Biochemist: How does a binder grip a patch of helix and loop where leucines and alanines lie among charged side chains? It has to cover the greasy parts without stranding a charge away from water. Our target is an ArsR family transcriptional regulator, or possibly one domain of it.

Target: MDVFEAVAEPHRRALLDLLVERERAAGELVACLPDLSQPAVSRHLRILREVGLVEMRPDGQRRMYALRADGLVEIDEWISRYRRYWPTHLDAIERHLADTHGTEKGVQKP

Starting nanobody: DVQLQESGGGSVQAGGSLTLSCTASGLDIRYYTMGWYRQAPGKERELIATIFILGTIIYKDSVQGRFIITRDNTGDNTKSTVTLQMNRLKPEDTAVYYCNTRNLRTGAQTWGQGTRVTVSS

Folding the sequences together gives this model.
Amino acid sequence: MDVFEAVAEPHRRALLDLLVERERAAGELVACLPDLSQPAVSRHLRILREVGLVEMRPDGQRRMYALRADGLVEIDEWISRYRRYWPTHLDAIERHLADTHGTEKGVQKP
Amino acid sequence: DVQLQESGGGSVQAGGSLTLSCTASGLDIRYYTMGWYRQAPGKERELIATIFILGTIIYKDSVQGRFIITRDNTGDNTKSTVTLQMNRLKPEDTAVYYCNTRNLRTGAQTWGQGTRVTVSS
């Protein structure tokens, strides 16, 4: 299973959503997805680990899960090929700044 | 912690539509998931739809394509309103519908008082 397949499933996206704030124990993740059994959540977490989107760290008797961004690189590279089709709001701001006075684009002033 | 205010519901004929609304009020509502459950007489309460803090949505299969959940937060993050648009209603959708929140930092849940929905043939 590749990373695109991994994120297509809504429960796997919900698991990633839950991990954005902080790492969480497996039991905590199970409690947040009450429509799934514990084995179903465990299978989703295994899939996310295998594609590099989450990592697991033992903490005593608990299994702690955290986001791991390595798997996102492939998605980011894929979508970047299409960015020229939708200019970002930031791109419009950069164009405006360059037009008006060459104010500091990308320069940090202490 | 969180105070819930539900509204909507009532009786409709099969094929009709209803909208349920739930407003959660509290401190920093940004980290609460919100959703809807329902309970028909003699049945267990079941999850219908949940919207997570970054916008991922999960629907129960039997309502997917007919029900639409949306969420809107006030700019000061003290209120969050979740709306469940229920279209093409069927008699089997008859139930008491409960708004639910889960605080992702504590795990605490809050339940609404329940809103009756009746769908007649």
């Amino acid at each position: 299973m590749d990373v695109f397949e991994a994120v297509a499933e809504p429960h796997r996206r919900a698991l990633l959503d839950l991990l954005v704030e902080r790492e969480r124990a497996a039991g905590e993740l199970v409690a947040c997805l009450p429509d799934l059994s514990q084995p179903a959540v465990s299978r989703h977490l295994r899939i996310l680990r295998e594609v590099g989107l989450v990592e697991m760290r033992p903490d005593g008797q608990r299994r702690m899960y955290a986001l791991r961004a390595d798997g996102l690189v492939e998605i980011d590279e894929w979508i970047s090929r299409y960015r020229r089709y939708w200019p970002t709001h930031l791109d419009a701001i950069e164009r405006h700044l360059a037009d008006t006075h060459g104010t500091e684009k990308g320069v940090q002033k202490p | 912690d969180v105070q819930l205010q539900e509204s909507g519901g009532g009786s409709v004929q099969a094929g009709g539509s209803l909208t349920l609304s739930c407003t959660a009020s509290g401190l920093d509502i940004r980290y609460y998931t919100m959703g809807w459950y329902r309970q028909a007489p003699g049945k267990e309460r079941e999850l219908i739809a949940t919207i997570f803090i970054l916008g991922t949505i999960i629907y129960k299969d039997s309502v997917q394509g007919r029900f639409i959940i949306t969420r809107d937060n006030t700019g000061d993050n003290t209120k969050s309103t979740v709306t469940l648009q229920m279209n093409r209603l069927k008699p089997e959708d008859t139930a008491v519908y409960y708004c639910n929140t889960r605080n992702l930092r504590t795990g605490a849940q809050t339940w609404g008082q329940g809103t009756r929905v009746t769908v007649s043939s």

Structural biologist: We number residues sequentially along each chain, without an antibody scheme. All the structures and binding effects are model predictions, so experiments could disagree.

Biochemist: The first design combines the binder substitutions I53->R in CDR2 and R102->M in CDR3. What do the original residues touch?

Structural biologist: The starting nanobody has no reliable placement on the target, so I can't assign them partners. The variant is predicted to bind worse. It has no reliable placement either, leaving the effect of moving a positive charge between loops unexplained.

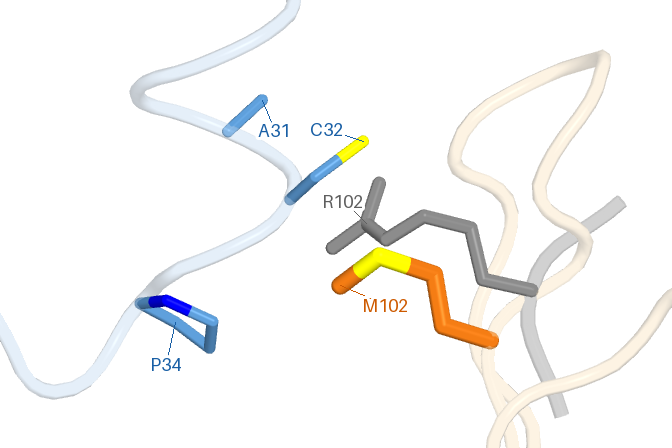
R102->M near target A31, C32 and P34, with the old side chain in gray, the new one in orange and target residues in blue. Throughout, dashed lines are the polar contacts of just the one model drawn; the text follows the consensus of the predictions, so the two can differ.

Biochemist: What about F52->W in CDR2 with R105->Y in CDR3?

Structural biologist: Neither old residue has trustworthy contacts. We expect a weaker binder than the start. The extra aromatic surface brings no definite docking, and I can't apportion the loss.

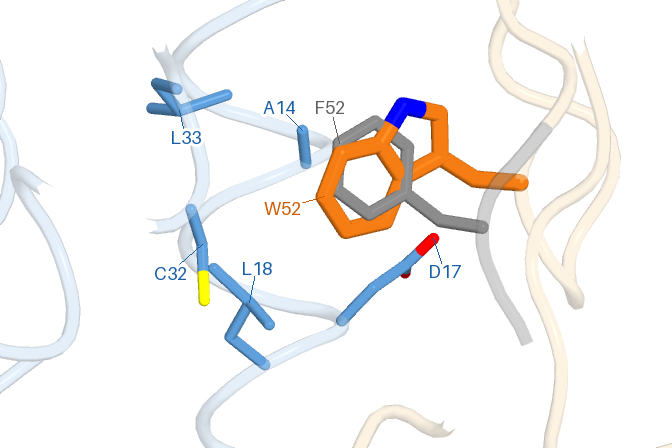
F52->W with target A14, D17, L18, C32 and L33.

Biochemist: And L54->E in CDR2 together with R105->S?

Structural biologist: Again the original partners are unknown, and this design is also predicted to bind worse. Both substitutions make the binder more negative, but with its position uncertain I can't point to any repulsion.

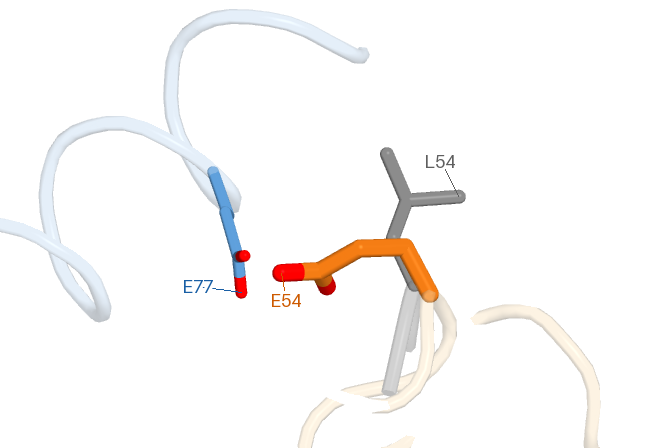
L54->E near target E77, with the old binder overlaid on the new pose.

Biochemist: Suppose two CDR2 neighbors change, I57->T and I58->S.

Structural biologist: Neither isoleucine can be placed against the target yet. The pair gives what should be a weaker binder, still without a settled pose. Lost hydrophobic surface is a possible cause, though no contacts support it.

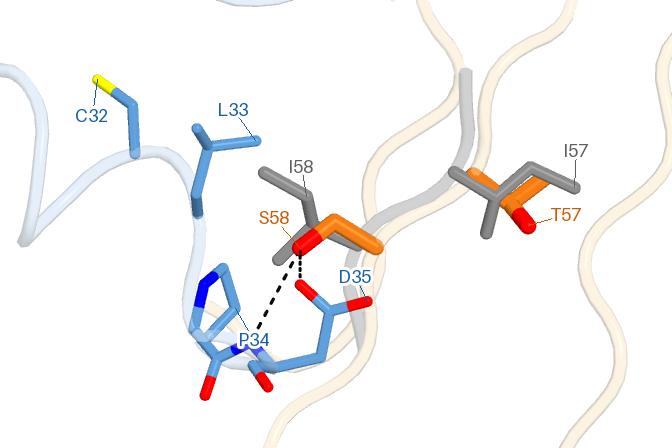
I57->T and I58->S near target C32, L33, P34 and D35, with the old binder overlaid on the new pose.

Biochemist: How does T56->D do, in the same loop?

Structural biologist: The threonine has no assignable partner at this stage. With aspartate, the nanobody is predicted to bind worse, and the uncertain geometry offers no reason.

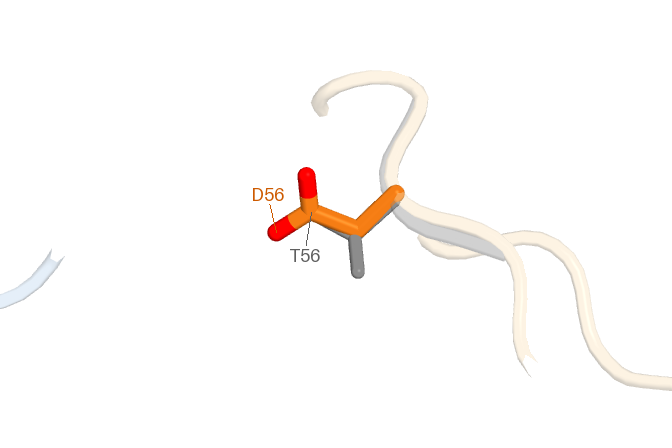
T56->D, with the old binder overlaid on the new pose and no target residue near enough to draw.

Biochemist: What happens with L54->F?

Structural biologist: The leucine's contacts remain unknown, and a weaker binder is expected. Phenylalanine keeps the position hydrophobic while adding bulk, but the complex stays too ill-defined to interpret.

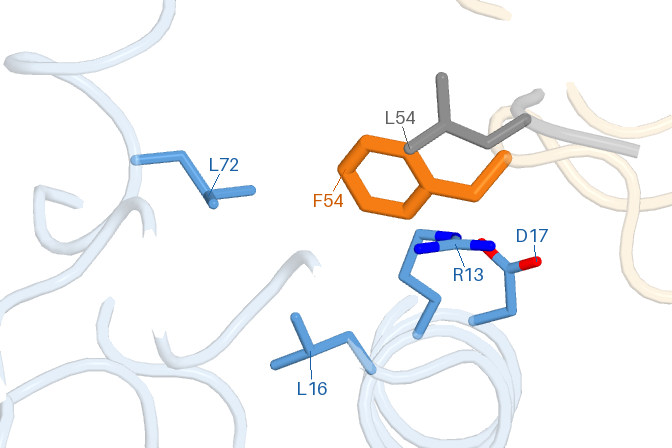
L54->F among target R13, L16, D17 and L72, with the old binder overlaid on the new pose.

Biochemist: And F52->W by itself?

Structural biologist: We still have no partners for the phenylalanine. This design is predicted to bind worse than the start, which remains the current lead. So tryptophan is unfavorable even without the change at 105, though no dependable pose shows why.

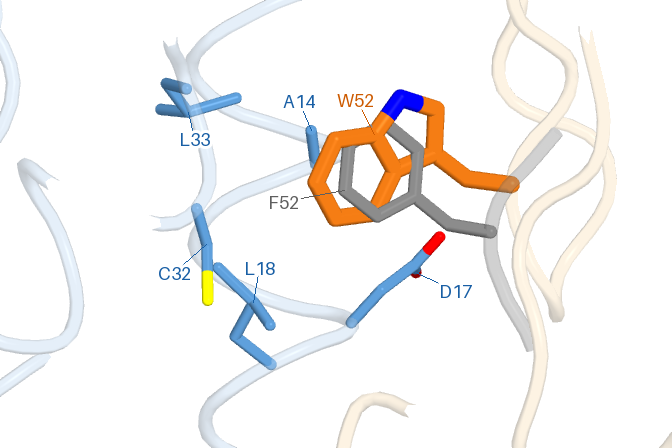
F52->W alone, with target A14, D17, L18, C32 and L33.

Biochemist: Next is T33->V in the binder's CDR1, along with F52->Y.

Structural biologist: Both old residues lack defined contacts. The design is predicted to bind far better, and becomes the current lead with both substitutions. Now there is a credible pose. The binder's Y52 lies against target A14, D17, L18 and L33 and hydrogen-bonds to the backbone of target C32, while V33 only grazes target L18. Tyrosine plausibly suits this spot because its ring covers nonpolar surface while its hydroxyl fixes an orientation. Still, the two changes arrive together, so neither gets sole credit.

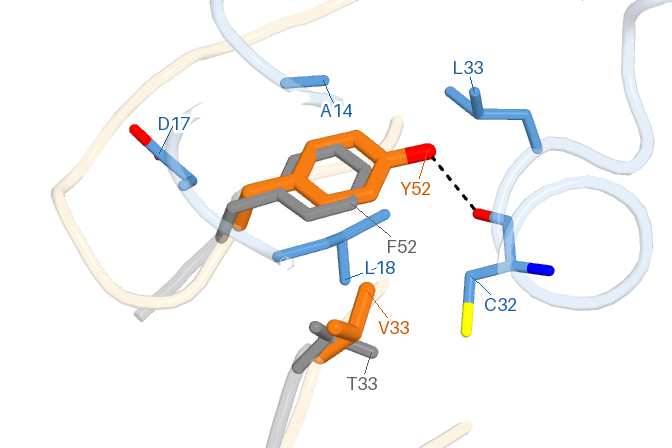
F52->Y and T33->V with target A14, D17, L18, C32 and L33.

Biochemist: With target D17 nearby, what does Y52->R do?

Structural biologist: It replaces the ring on that patch and the hydroxyl that reaches C32. The result is expected to be a much weaker binder than the current lead. The defined pose disappears. Presumably a flexible, charged chain is a poor cover for alanine and leucines, even with an aspartate close by.

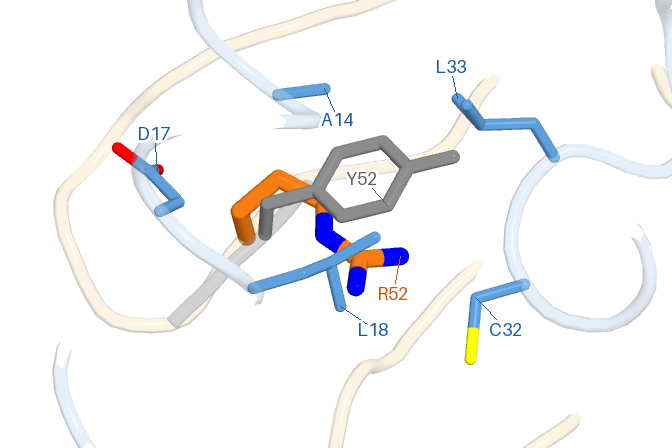
Y52->R overlaid on the earlier design's pose, with target A14, D17, L18, C32 and L33.

Biochemist: What about Y52->F with T56->A?

Structural biologist: Y52 makes the contacts I described, and T56 rests on target R13 and A14 while hydrogen-bonding to D17. Predicted binding is far worse, and the placement becomes unreliable. Each substitution removes a hydroxyl, so lost polar anchoring is a reasonable inference, but I can't say which matters more.

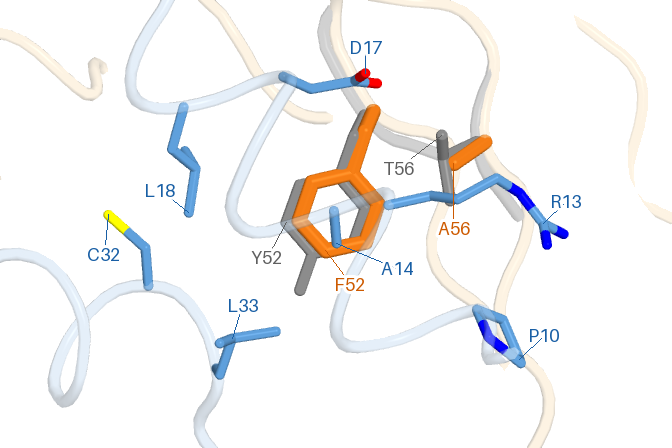
Y52->F and T56->A overlaid on the earlier design's pose, with target P10, R13, A14, D17, L18, C32 and L33.

Biochemist: Over in CDR3, how does L104->I fare?

Structural biologist: The leucine touches target L18, and its backbone hydrogen-bonds to target R24. Isoleucine is predicted to bind better, so this becomes the current lead. I104 keeps both interactions and also packs against R24, while the binder's R105 gains contact with target E21. Branching closer to the backbone may fit the nonpolar stem of R24 and steady the loop.

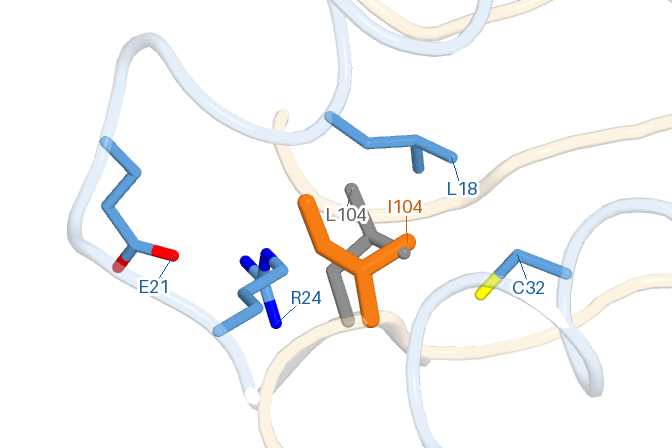
L104->I with target L18, E21, R24 and C32.

Biochemist: Back in CDR2, what about L54->D?

Structural biologist: In the current lead, L54 sits against target D17 and V20, with a backbone hydrogen bond to D17. Aspartate makes for a much weaker binder in the prediction, with no convincing pose. It probably gives up the packing on V20 and puts like charges together at D17. Glutamate was in an unfavorable pair earlier and phenylalanine lost alone, so shape may matter as well as charge, though those designs had no defined interface.

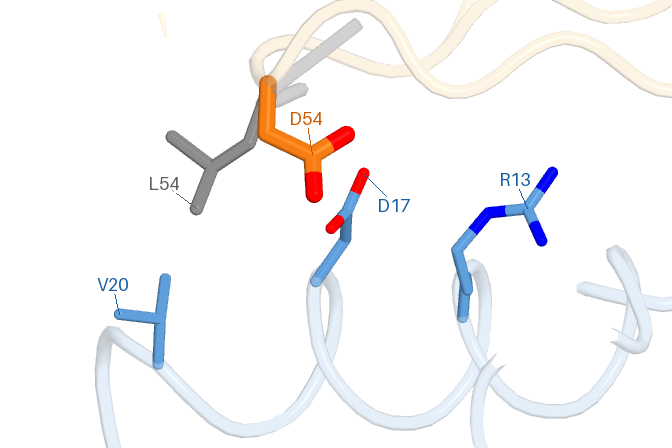
L54->D overlaid on the earlier design's pose, with target R13, D17 and V20.

Biochemist: And I58->V, which removes a single carbon?

Structural biologist: I58 lies on target P10 and H11. The valine design is predicted to bind far worse, and can no longer be placed with confidence. The shorter side chain may not reach those rings, although the contacts alone hardly explain so large an effect.

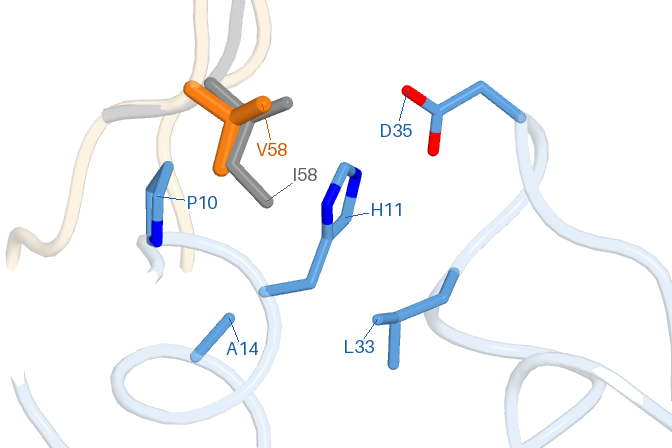
I58->V with target P10, H11, A14, L33 and D35.

Biochemist: What does I58->T do at that position?

Structural biologist: Starting from the same packing on P10 and H11, we again expect a much weaker binder. Its pose is uncertain too. Threonine is about the size of valine, and since both lose, I suspect missing reach more than added polarity.

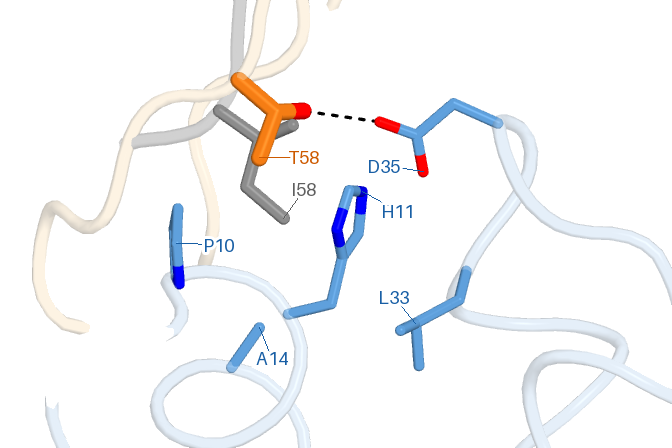
I58->T with target P10, H11, A14, L33 and D35.

Biochemist: How about the same exchange elsewhere in CDR2, I53->T?

Structural biologist: That isoleucine leans on target D17. The design is expected to be a stronger binder and takes over as the current lead. T53 hydrogen-bonds to the backbone of D17, so a small hydroxyl group seems to suit this polar spot better than hydrocarbon does. Polarity alone may not suffice, since the much longer arginine was part of an unfavorable pair earlier.

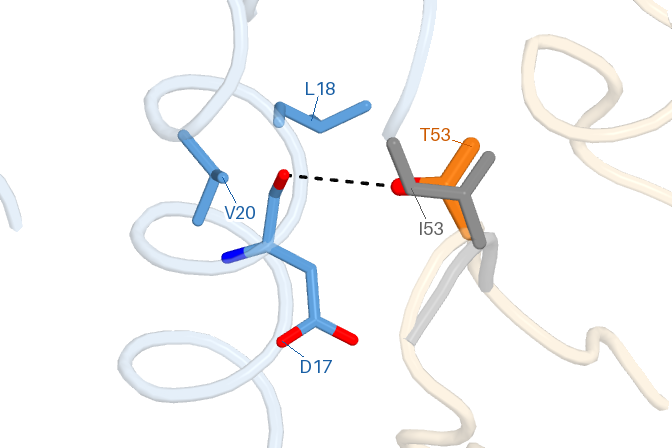
I53->T with target D17, L18 and V20.

Biochemist: What comes of T56->F together with I104->P?

Structural biologist: T56 packs against target R13 and A14, and now bonds to D17 through both backbone and side chain. I104 contacts target L18 and R24, with its backbone bond to R24. This design is predicted to bind far worse, and loses the defined pose. Phenylalanine adds bulk and lacks a hydroxyl, while proline restricts the loop and has no backbone NH to donate. Either could be responsible.

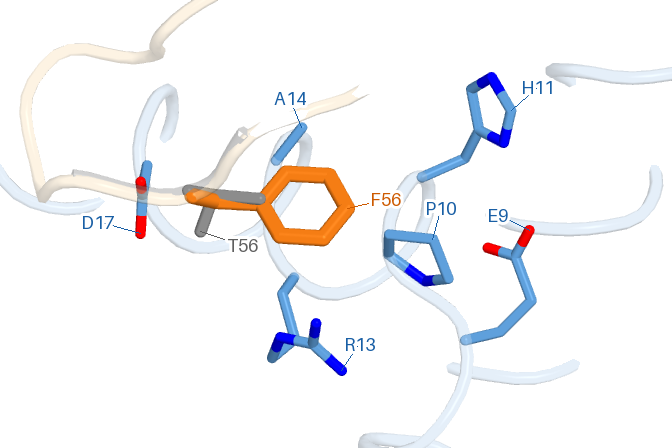
T56->F overlaid on the earlier design's pose, with target E9, P10, H11, R13, A14 and D17.

Biochemist: Which design comes out best overall?

Structural biologist: The one carrying T33->V, F52->Y, I53->T and L104->I. It is predicted to bind far better than the start, with a confidently modelled interface.

Final nanobody: DVQLQESGGGSVQAGGSLTLSCTASGLDIRYYVMGWYRQAPGKERELIATIYTLGTIIYKDSVQGRFIITRDNTGDNTKSTVTLQMNRLKPEDTAVYYCNTRNIRTGAQTWGQGTRVTVSS

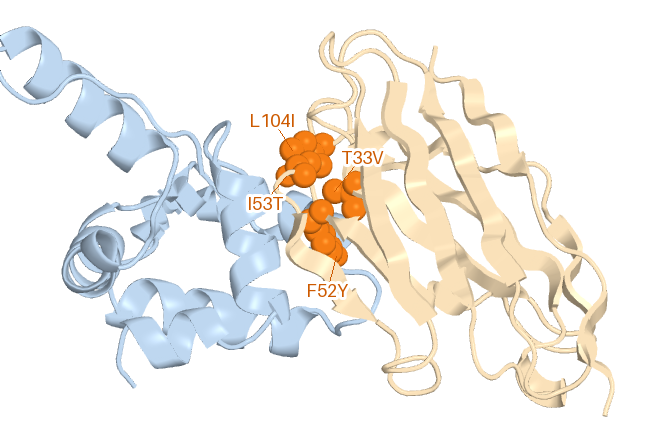
The whole final complex, with the target in pale blue, the binder in pale orange and side chains that differ from the start as orange spheres.

Biochemist: So what does this target want from a binder?

Structural biologist: The predictions favor a CDR2 that combines close packing with neutral hydrogen bonding. Tyrosine at 52, introduced alongside valine at 33, covers the target's A14, L18 and L33 patch and bonds to the C32 backbone. Threonines at 53 and 56 and the backbone of L54 engage target D17, while the L54 side chain meets V20. Position 58 favors the full length of isoleucine against target P10 and H11.

In CDR3, isoleucine at 104 fits target L18 and R24, R105 forms a salt bridge with target E21, and R102 rests on target A31 and C32, bonding to the A31 backbone. The binder's Y31 on target E21 and framework L47 on target P34 and D35 complete the surface, though neither they nor the two arginines are varied alone.

The predictions argue against tryptophan or arginine at 52, aspartate at 54 or 56, phenylalanine at 54, and anything shorter at 58. They also disfavor removing the hydroxyls at 52 and 56 together, or pairing phenylalanine at 56 with proline at 104.